Designing a nanobody against an Azospirillum carrier domain

How do you cover a greasy patch that is bordered by negative charge? That is the problem posed by this site on a carrier domain-containing protein from an unclassified Azospirillum, where helices and loops set leucine, isoleucine and methionine beside acidic side chains. All structures and binding outcomes here are computed, not measured in a laboratory.

Target sequence: MIVTQLVATVLKVEPSSVTSETSMKTTPEWDSLRHMELILAIEDRFGLILDGDEIACMTTVGSIHDVLRLKGVMQ

Starting nanobody: QVQLQESGGGLVQAGGSLRLSCAASGTISDMRFLGWYRQAPGKERELVAGILNRVIIAYADSVKSRFTISRDNAKNTVYLQMNSLKPEDTAVYYCAARERGIRGGMYWGQGTQVTVSS

Folding the sequences together gives this model.
Amino acid sequence: MIVTQLVATVLKVEPSSVTSETSMKTTPEWDSLRHMELILAIEDRFGLILDGDEIACMTTVGSIHDVLRLKGVMQ
Amino acid sequence: QVQLQESGGGLVQAGGSLRLSCAASGTISDMRFLGWYRQAPGKERELVAGILNRVIIAYADSVKSRFTISRDNAKNTVYLQMNSLKPEDTAVYYCAARERGIRGGMYWGQGTQVTVSS
């Protein structure tokens, strides 16, 4: 899953440890700086411009999928 | 295309302060992302402070409360105020910017050396 790979790469964690419930709140590696890096990586990979409301919602792998799905770049 | 040039680096004693400047050849008020990265010898380049979408500001935990990123849109300049410097902050500091829109990659400056002596 491409989102799982992006998250694992930016956070520098094992891909197998990343699930849809992986969240910014419960993952120490996922701080605000890494969140900013993750947003940039997602924008680059999917060719997107995310707004502040979308960024604020993208605090779990599941919610990242939801935003990407709503923007039409993911099933 | 935008050219970025850093200045303000140098040698400073621990506990001291430096202010880095990054002059841009174009308008920075429209930039998607403005940031400062650093690279210490033998380490990967790391983001230390960034401004996303003009208003979202984040800092690395190691510099939080000591460093402040800011910008002056009239002068097309980004700043990094560095206070309470530690030897661990020794690195080459790079300014980076990404334009608004769907273009890959970032513009990078050439870097400025910051050396903090004990």
């Amino acid at each position: 899953m491409i989102v799982t790979q992006l998250v694992a790469t930016v956070l520098k964690v094992e891909p197998s440890s990343v699930t849809s419930e992986t969240s910014m709140k419960t993952t120490p590696e996922w701080d605000s700086l890494r969140h900013m890096e993750l947003i940039l990586a997602i924008e680059d990979r999917f060719g997107l411009i995310l707004d502040g409301d979308e960024i604020a919602c993208m605090t779990t792998v599941g919610s990242i999928h939801d935003v990407l799905r709503l923007k039409g770049v993911m099933q | 295309q935008v050219q970025l040039q850093e200045s303000g680096g140098g040698l400073v004693q621990a506990g001291g302060s430096l202010r880095l400047s990054c002059a841009a050849s174009g308008t920075i008020s429209d930039m998607r992302f403005l940031g400062w990265y650093r690279q210490a010898p033998g380490k990967e380049r790391e983001l230390v402070a960034g401004i996303l979408n003009r208003v979202i500001i984040a800092y690395a935990d190691s510099v939080k409360s000591r460093f402040t990123i800011s910008r002056d849109n009239a002068k097309n300049t980004v700043y990094l105020q560095m206070n309470s410097l530690k030897p661990e902050d020794t690195a080459v500091y790079y300014c980076a910017a990404r334009e608004r829109g769907i273009r890959g990659g970032m513009y990078w400056g050439q870097g400025t050396q910051v050396t903090v002596s004990s």

Residues are numbered sequentially along each chain, without an antibody numbering scheme. Every change is made to the nanobody, always in the best design so far.

1. Problem: In CDR3, Arg98 hydrogen-bonds to the backbone of target Leu40. Where is R98K predicted to land relative to the starting design? Solution: Above it, and the change is kept. Lys98 trades that bond for a salt bridge with target Asp44, so its charge probably finds a better partner.

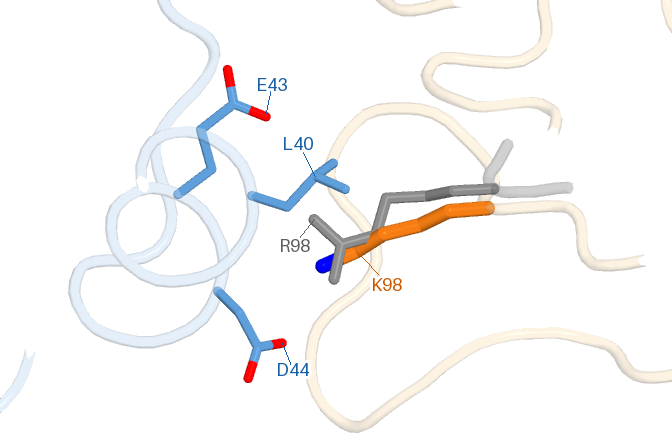
R98K near target Leu40, Glu43 and Asp44, with the old side chain gray, the new one orange and the target blue. Only one of the repeated predictions is pictured each time, with dashes for its possible hydrogen bonds; some don't hold up in repeat predictions, and the text doesn't count them.

2. Problem: Arg103 in CDR3 has no stable contact with the target. How would R103N alter predicted engagement? Solution: It stays about level, so Arg103 remains. Asn103 finds no steady partner either, which may explain the tie.

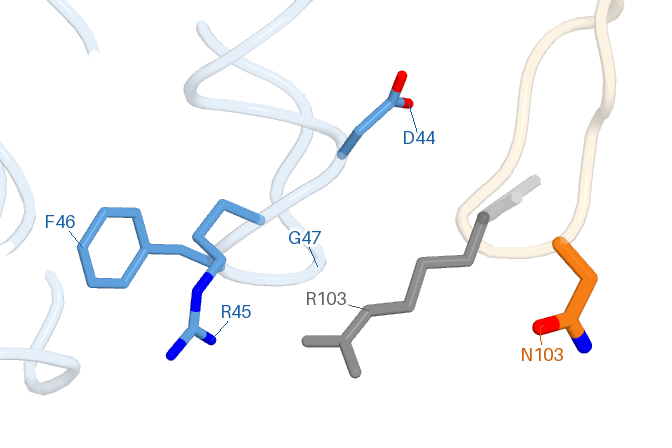
R103N beside target Asp44, Arg45, Phe46 and Gly47.

3. Problem: In CDR3, Gly101 grazes target Ile49, while Ile102 now has no lasting contact. Is G101V with I102P predicted to outperform the best design so far? Solution: Yes, by a wide margin, and both are kept. Val101 still only grazes Ile49, but Pro102 rests against target Gly47 and Ile49. The nanobody's Arg32 also reaches Ile49, and its Arg103 reaches Gly47. Both changes restrict the backbone and may steady the loop, though their shares cannot be separated.

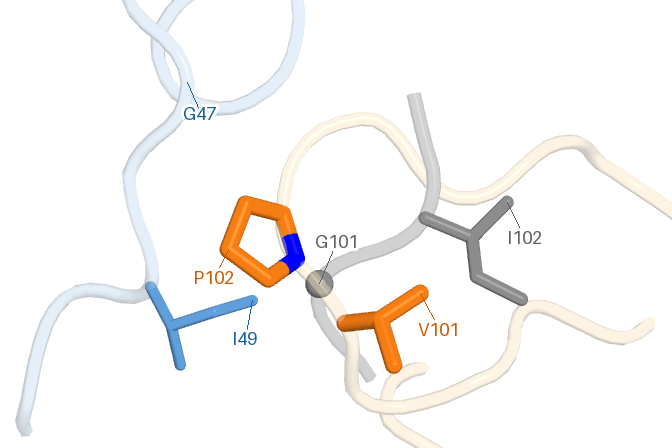
G101V and I102P near target Gly47 and Ile49, with the old binder laid onto the new pose.

4. Problem: In CDR2, Gly50 skims target Met36, and Ala58 nestles against target Ser32, Leu33 and Met36. Where does G50V with A58G land in the predictions? Solution: Far below the best design so far. Val50 and the nanobody's Ile56 gain contact with Met36, but its Phe33 loses it, and Gly58 hardly reaches the helix. Shifting the bulk seems to spoil a close fit.

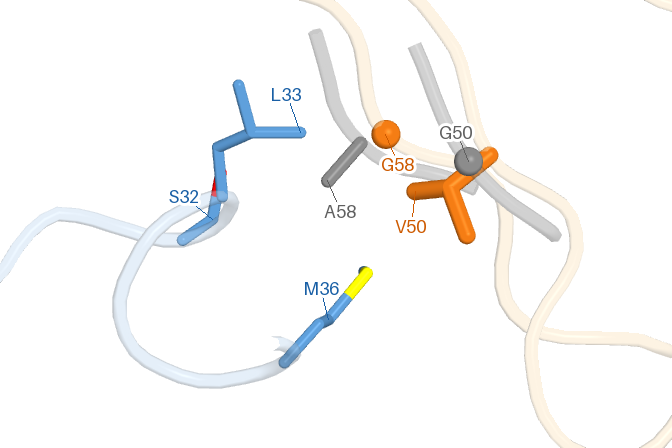
G50V and A58G with target Ser32, Leu33 and Met36.

5. Problem: Phe33 in CDR1 covers target Met36 and Leu40, and Leu52 in CDR2 touches both plus Ile39. What would F33Y with L52I do to modelled engagement? Solution: Weaken it sharply. Both new residues keep the same partners, so the contacts do not explain the drop. An added hydroxyl or a relocated branch might sit poorly on this greasy surface.

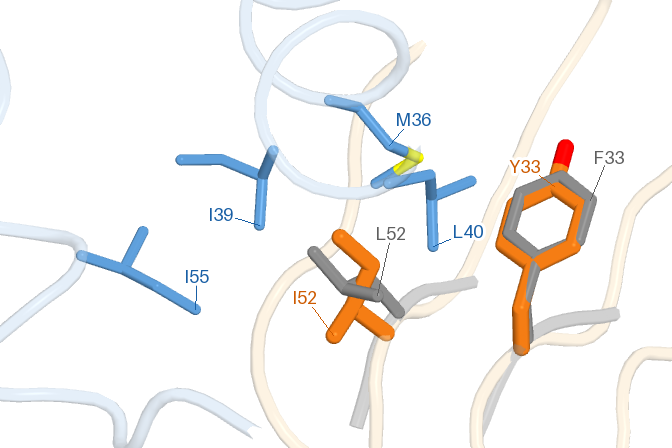
F33Y and L52I with target Met36, Ile39, Leu40 and Ile55.

6. Problem: Gly50 makes only glancing contact with target Met36. Is G50F expected to bind better than the best design so far? Solution: No, far worse. Phe50 presses on target Leu33 and Met36, but the nanobody's Leu52 loses Ile39 and Leu40, and its Ala58 loses Ser32. As perhaps with valine, a side chain here seems to crowd out other contacts.

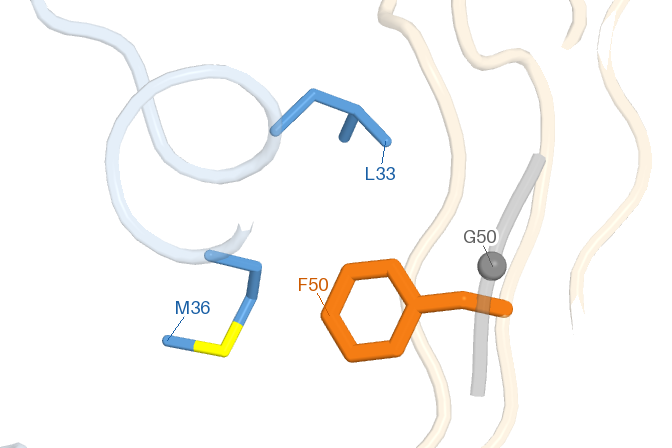
G50F against target Leu33 and Met36.

7. Problem: Tyr59 in CDR2 brushes target Leu33. Where is Y59R predicted to land? Solution: Below the best design so far. Arg59 brushes Leu33 just as lightly, leaving no clear cause in the contacts.

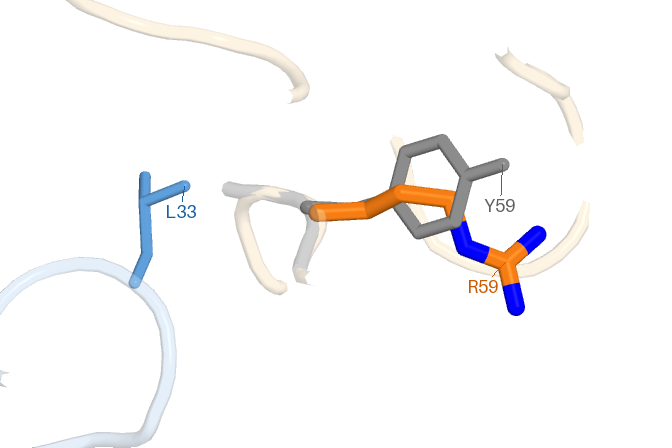
Y59R near target Leu33.

8. Problem: Ala58 lies against target Ser32, Leu33 and Met36. How would A58Y affect computed engagement? Solution: It weakens greatly, and the nanobody can no longer be placed with confidence. A space that suits a methyl group is probably too tight for a ring.

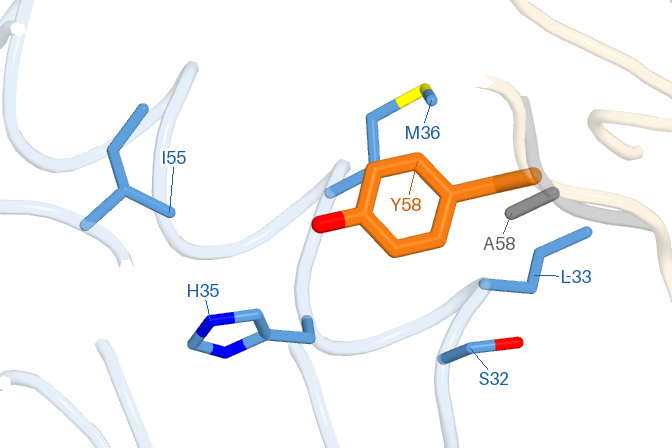
A58Y with target Ser32, Leu33, His35, Met36 and Ile55.

9. Problem: Neither Val55 in CDR2 nor Arg100 in CDR3 holds a steady target contact. Does V55D with R100N beat the best design so far in predicted binding? Solution: Yes, and both are carried forward. Asp55 stays clear of the target, Asn100 grazes target Ile49, and the nanobody's Lys98 now leans on target Leu40. The benefit may be indirect and cannot be assigned to either change.

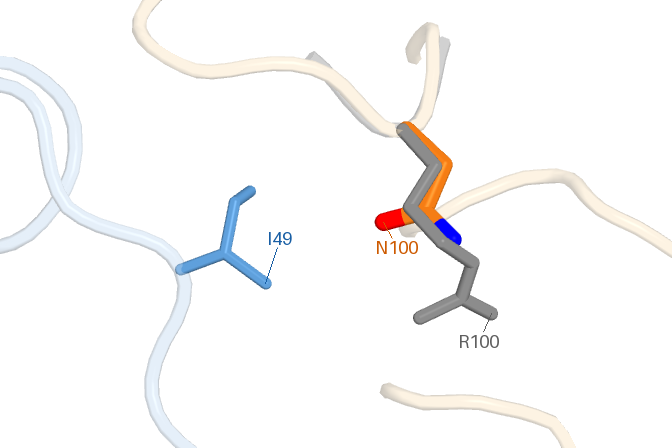
R100N near target Ile49.

10. Problem: Leu52 spans target Met36, Ile39 and Leu40, while Asn100 grazes Ile49. Where do the predictions put L52F with N100D? Solution: Below the best design so far. Phe52 adds target Ile55, but the nanobody's Ile56 loses that residue and its Ala58 loses Met36. Asp100 still grazes Ile49. The ring may displace its neighbors, or the extra negative charge may suit this acidic site poorly.

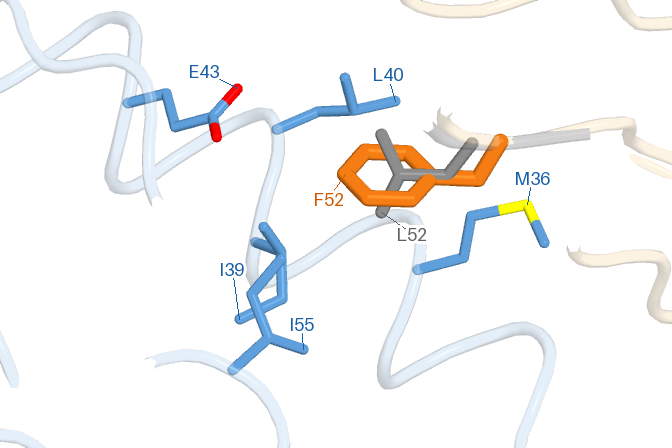
L52F with target Met36, Ile39, Leu40, Glu43 and Ile55.

11. Problem: Arg103 now hydrogen-bonds to the backbone of target Asp44 and Arg45 and lies against Asp44 and Gly47. Nearby Gly105 has no steady contact. How would R103N with G105P shift predicted engagement? Solution: Hardly at all, so neither is kept. Asn103 retains only the Asp44 bond, and Pro105 stays unengaged. Arginine's additional contacts appear dispensable.

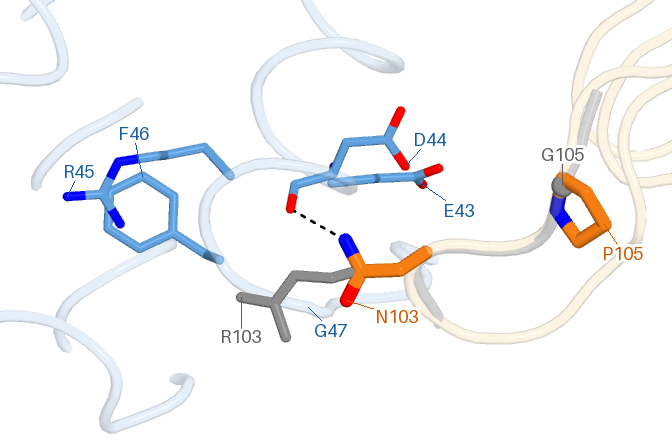
R103N and G105P with target residues Glu43 through Gly47.

12. Problem: Ile56 in CDR2 rests on target Ile55, and Val101 skims Ile49. Is I56D with V101N predicted to outperform the best design so far? Solution: No, it underperforms. Asp56 leaves Ile55 and just brushes target Met36, while Asn101 still skims Ile49. The nanobody's Pro102 gains target Leu48, but its Leu52 loses Ile39, and its Lys98 loses Leu40 and the Asp44 salt bridge. Polar groups likely make poor substitutes beside these isoleucines.

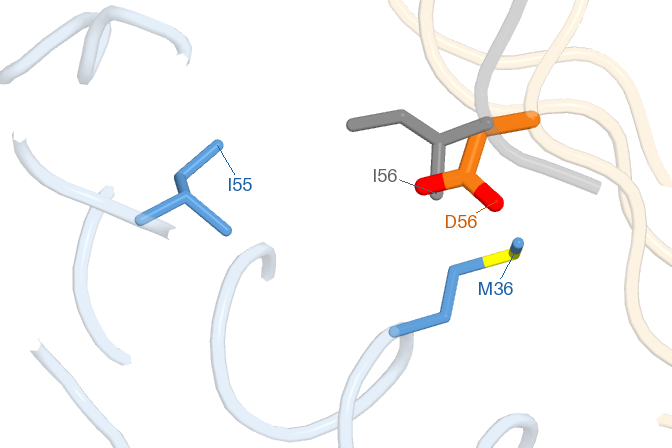
I56D with target Met36 and Ile55.

13. Problem: Leu52 touches target Met36, Ile39 and Leu40, and neighboring Asn53 brushes target Asp51 and Gly52. Where is L52W with N53L expected to land? Solution: On par with the best design so far, which stands. Trp52 gives up Ile39, and Leu53 takes over target Ile55. The nanobody's Ile56 moves to Met36, which its Phe33 and Ala58 lose. The gains and losses seem to cancel.

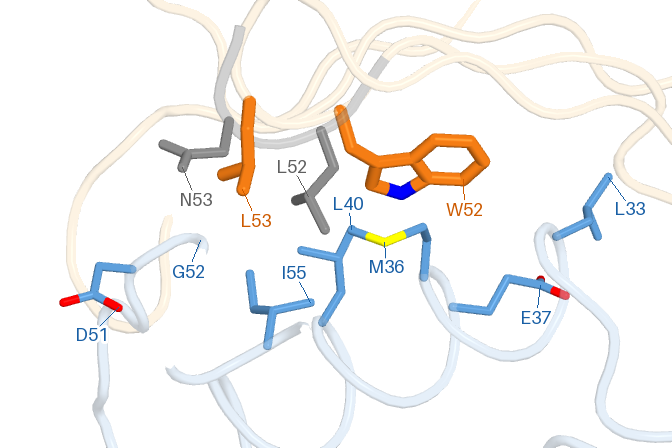
L52W and N53L with target Leu33, Met36, Glu37, Leu40, Asp51, Gly52 and Ile55.

14. Problem: Arg32 in CDR1 forms a salt bridge with target Glu43, lies along Ile49 and hydrogen-bonds to the Leu50 backbone. What would R32E do to predicted engagement? Solution: Weaken it. Glu32 touches Glu43 and Ile49 but loses both polar links and sets acid against acid. The nanobody's Lys98 picks up Glu43 amid other rearrangements, apparently without offsetting the repulsion.

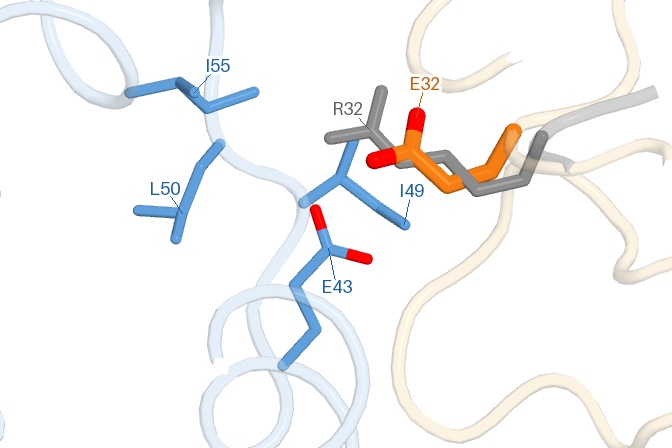
R32E with target Glu43, Ile49, Leu50 and Ile55.

15. Problem: Phe33 covers target Met36 and Leu40, while Arg103 holds the stretch around target Asp44, Arg45 and Gly47. Does F33I with R103H improve computed binding? Solution: No, it falls far short. Ile33 keeps both partners, but the nanobody's Leu52 loses Leu40, and His103 drops the Arg45 bond. Since position 103 tolerates asparagine, the missing phenyl ring is the likelier cause.

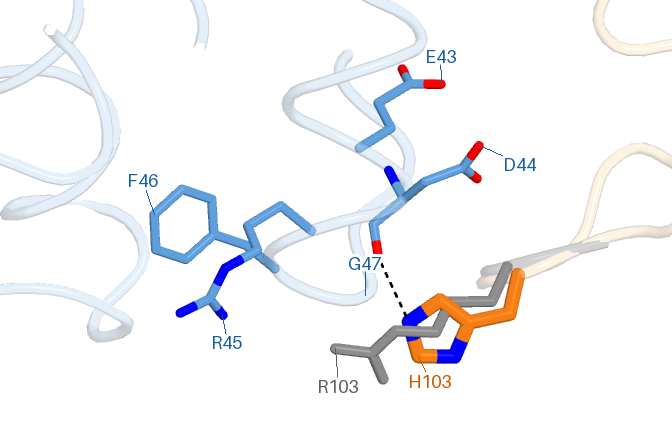
R103H with target residues Glu43 through Gly47.

16. Problem: Leu52 sits on target Met36, Ile39 and Leu40, and Ile57 in CDR2 grazes Met36. Where does L52R with I57H land in the modelling? Solution: Below the best design so far. His57 still grazes Met36. Arg52 touches target Met36 and Ile55 and bonds with Glu43 and the Leu50 backbone, but abandons Ile39 and Leu40. The nanobody's Arg32 loses its Leu50 bond and its Ile56 loses Ile55, suggesting that the newcomer competes with established contacts.

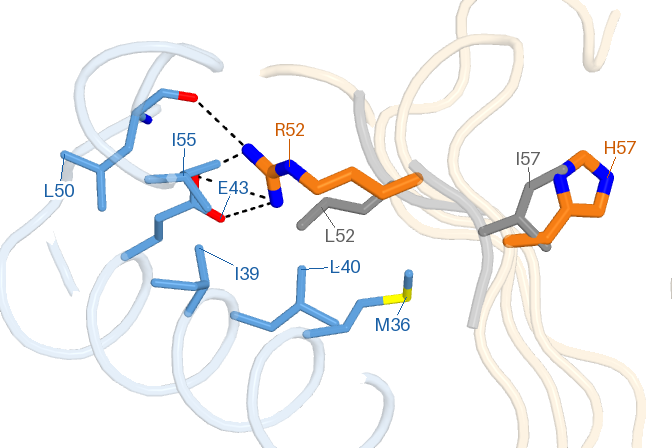
L52R and I57H with target Met36, Ile39, Leu40, Glu43, Leu50 and Ile55.

17. Problem: Ile57 and Tyr59 lightly touch target Met36 and Leu33, respectively. How would I57V with Y59G alter expected engagement? Solution: It is essentially unchanged, and neither is adopted. Both faint contacts persist. The tyrosine ring looks dispensable, so the Y59R penalty may come from arginine itself.

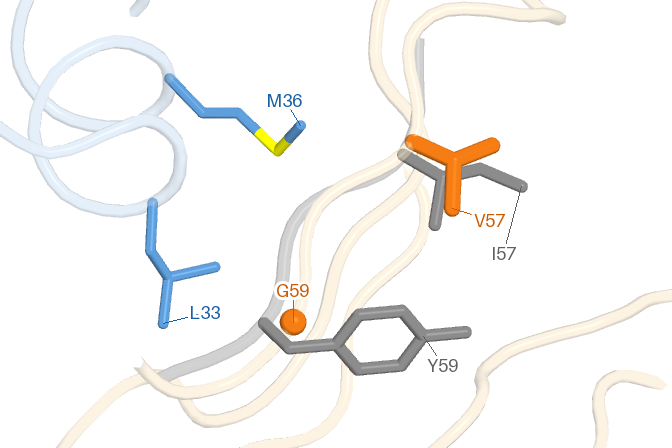
I57V and Y59G near target Leu33 and Met36.

18. Problem: Phe33 lies over target Met36 and Leu40, and Asn100 skims Ile49. Is F33I with N100Y predicted to outperform the best design so far? Solution: No, it does much worse. Tyr100 settles against Ile49 and Ile33 keeps its partners, but the nanobody's Leu52 again loses Leu40. That repeated loss points to F33I, though it is never tested alone.

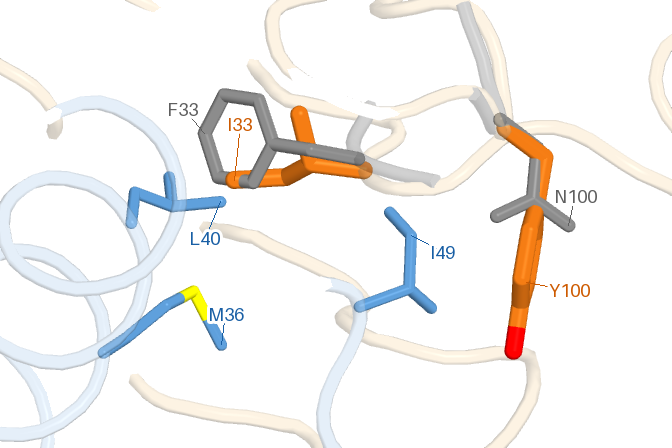
F33I and N100Y with target Met36, Leu40 and Ile49.

The best overall is design 9, which carries V55D, R98K, R100N, G101V and I102P. It is predicted to bind far better than the starting nanobody, with a confidently modelled interface.

Final nanobody: QVQLQESGGGLVQAGGSLRLSCAASGTISDMRFLGWYRQAPGKERELVAGILNRDIIAYADSVKSRFTISRDNAKNTVYLQMNSLKPEDTAVYYCAAKENVPRGGMYWGQGTQVTVSS

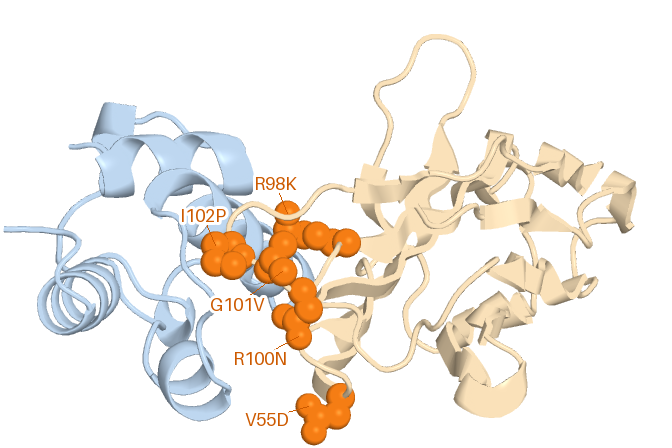
The final complex, with the target pale blue, the nanobody pale orange and the changed side chains as orange spheres.

So what does this target want? The predictions favor a close nonpolar cover, with nanobody Phe33 and Leu52 over target Met36 and Leu40, Leu52 also reaching Ile39, and Ile56 on target Ile55. Framework Leu47 meets target Leu33 and Glu37 throughout the start and finish, though no change tests it. Small residues, Gly50 and Ala58, appear to let the helix sit close.

At the acidic border, the predictions favor positive partners: nanobody Arg32 for target Glu43 and Lys98 for Asp44. In CDR3, they favor Val101 with Pro102, which sets the proline against target Gly47 and Ile49, while position 103 accepts arginine or asparagine. They argue against bulk at nanobody positions 50 and 58, an acid at 32 and arginine at 59. On the weaker evidence of paired changes, they also discourage replacing Phe33 or putting charge at 52 or 56.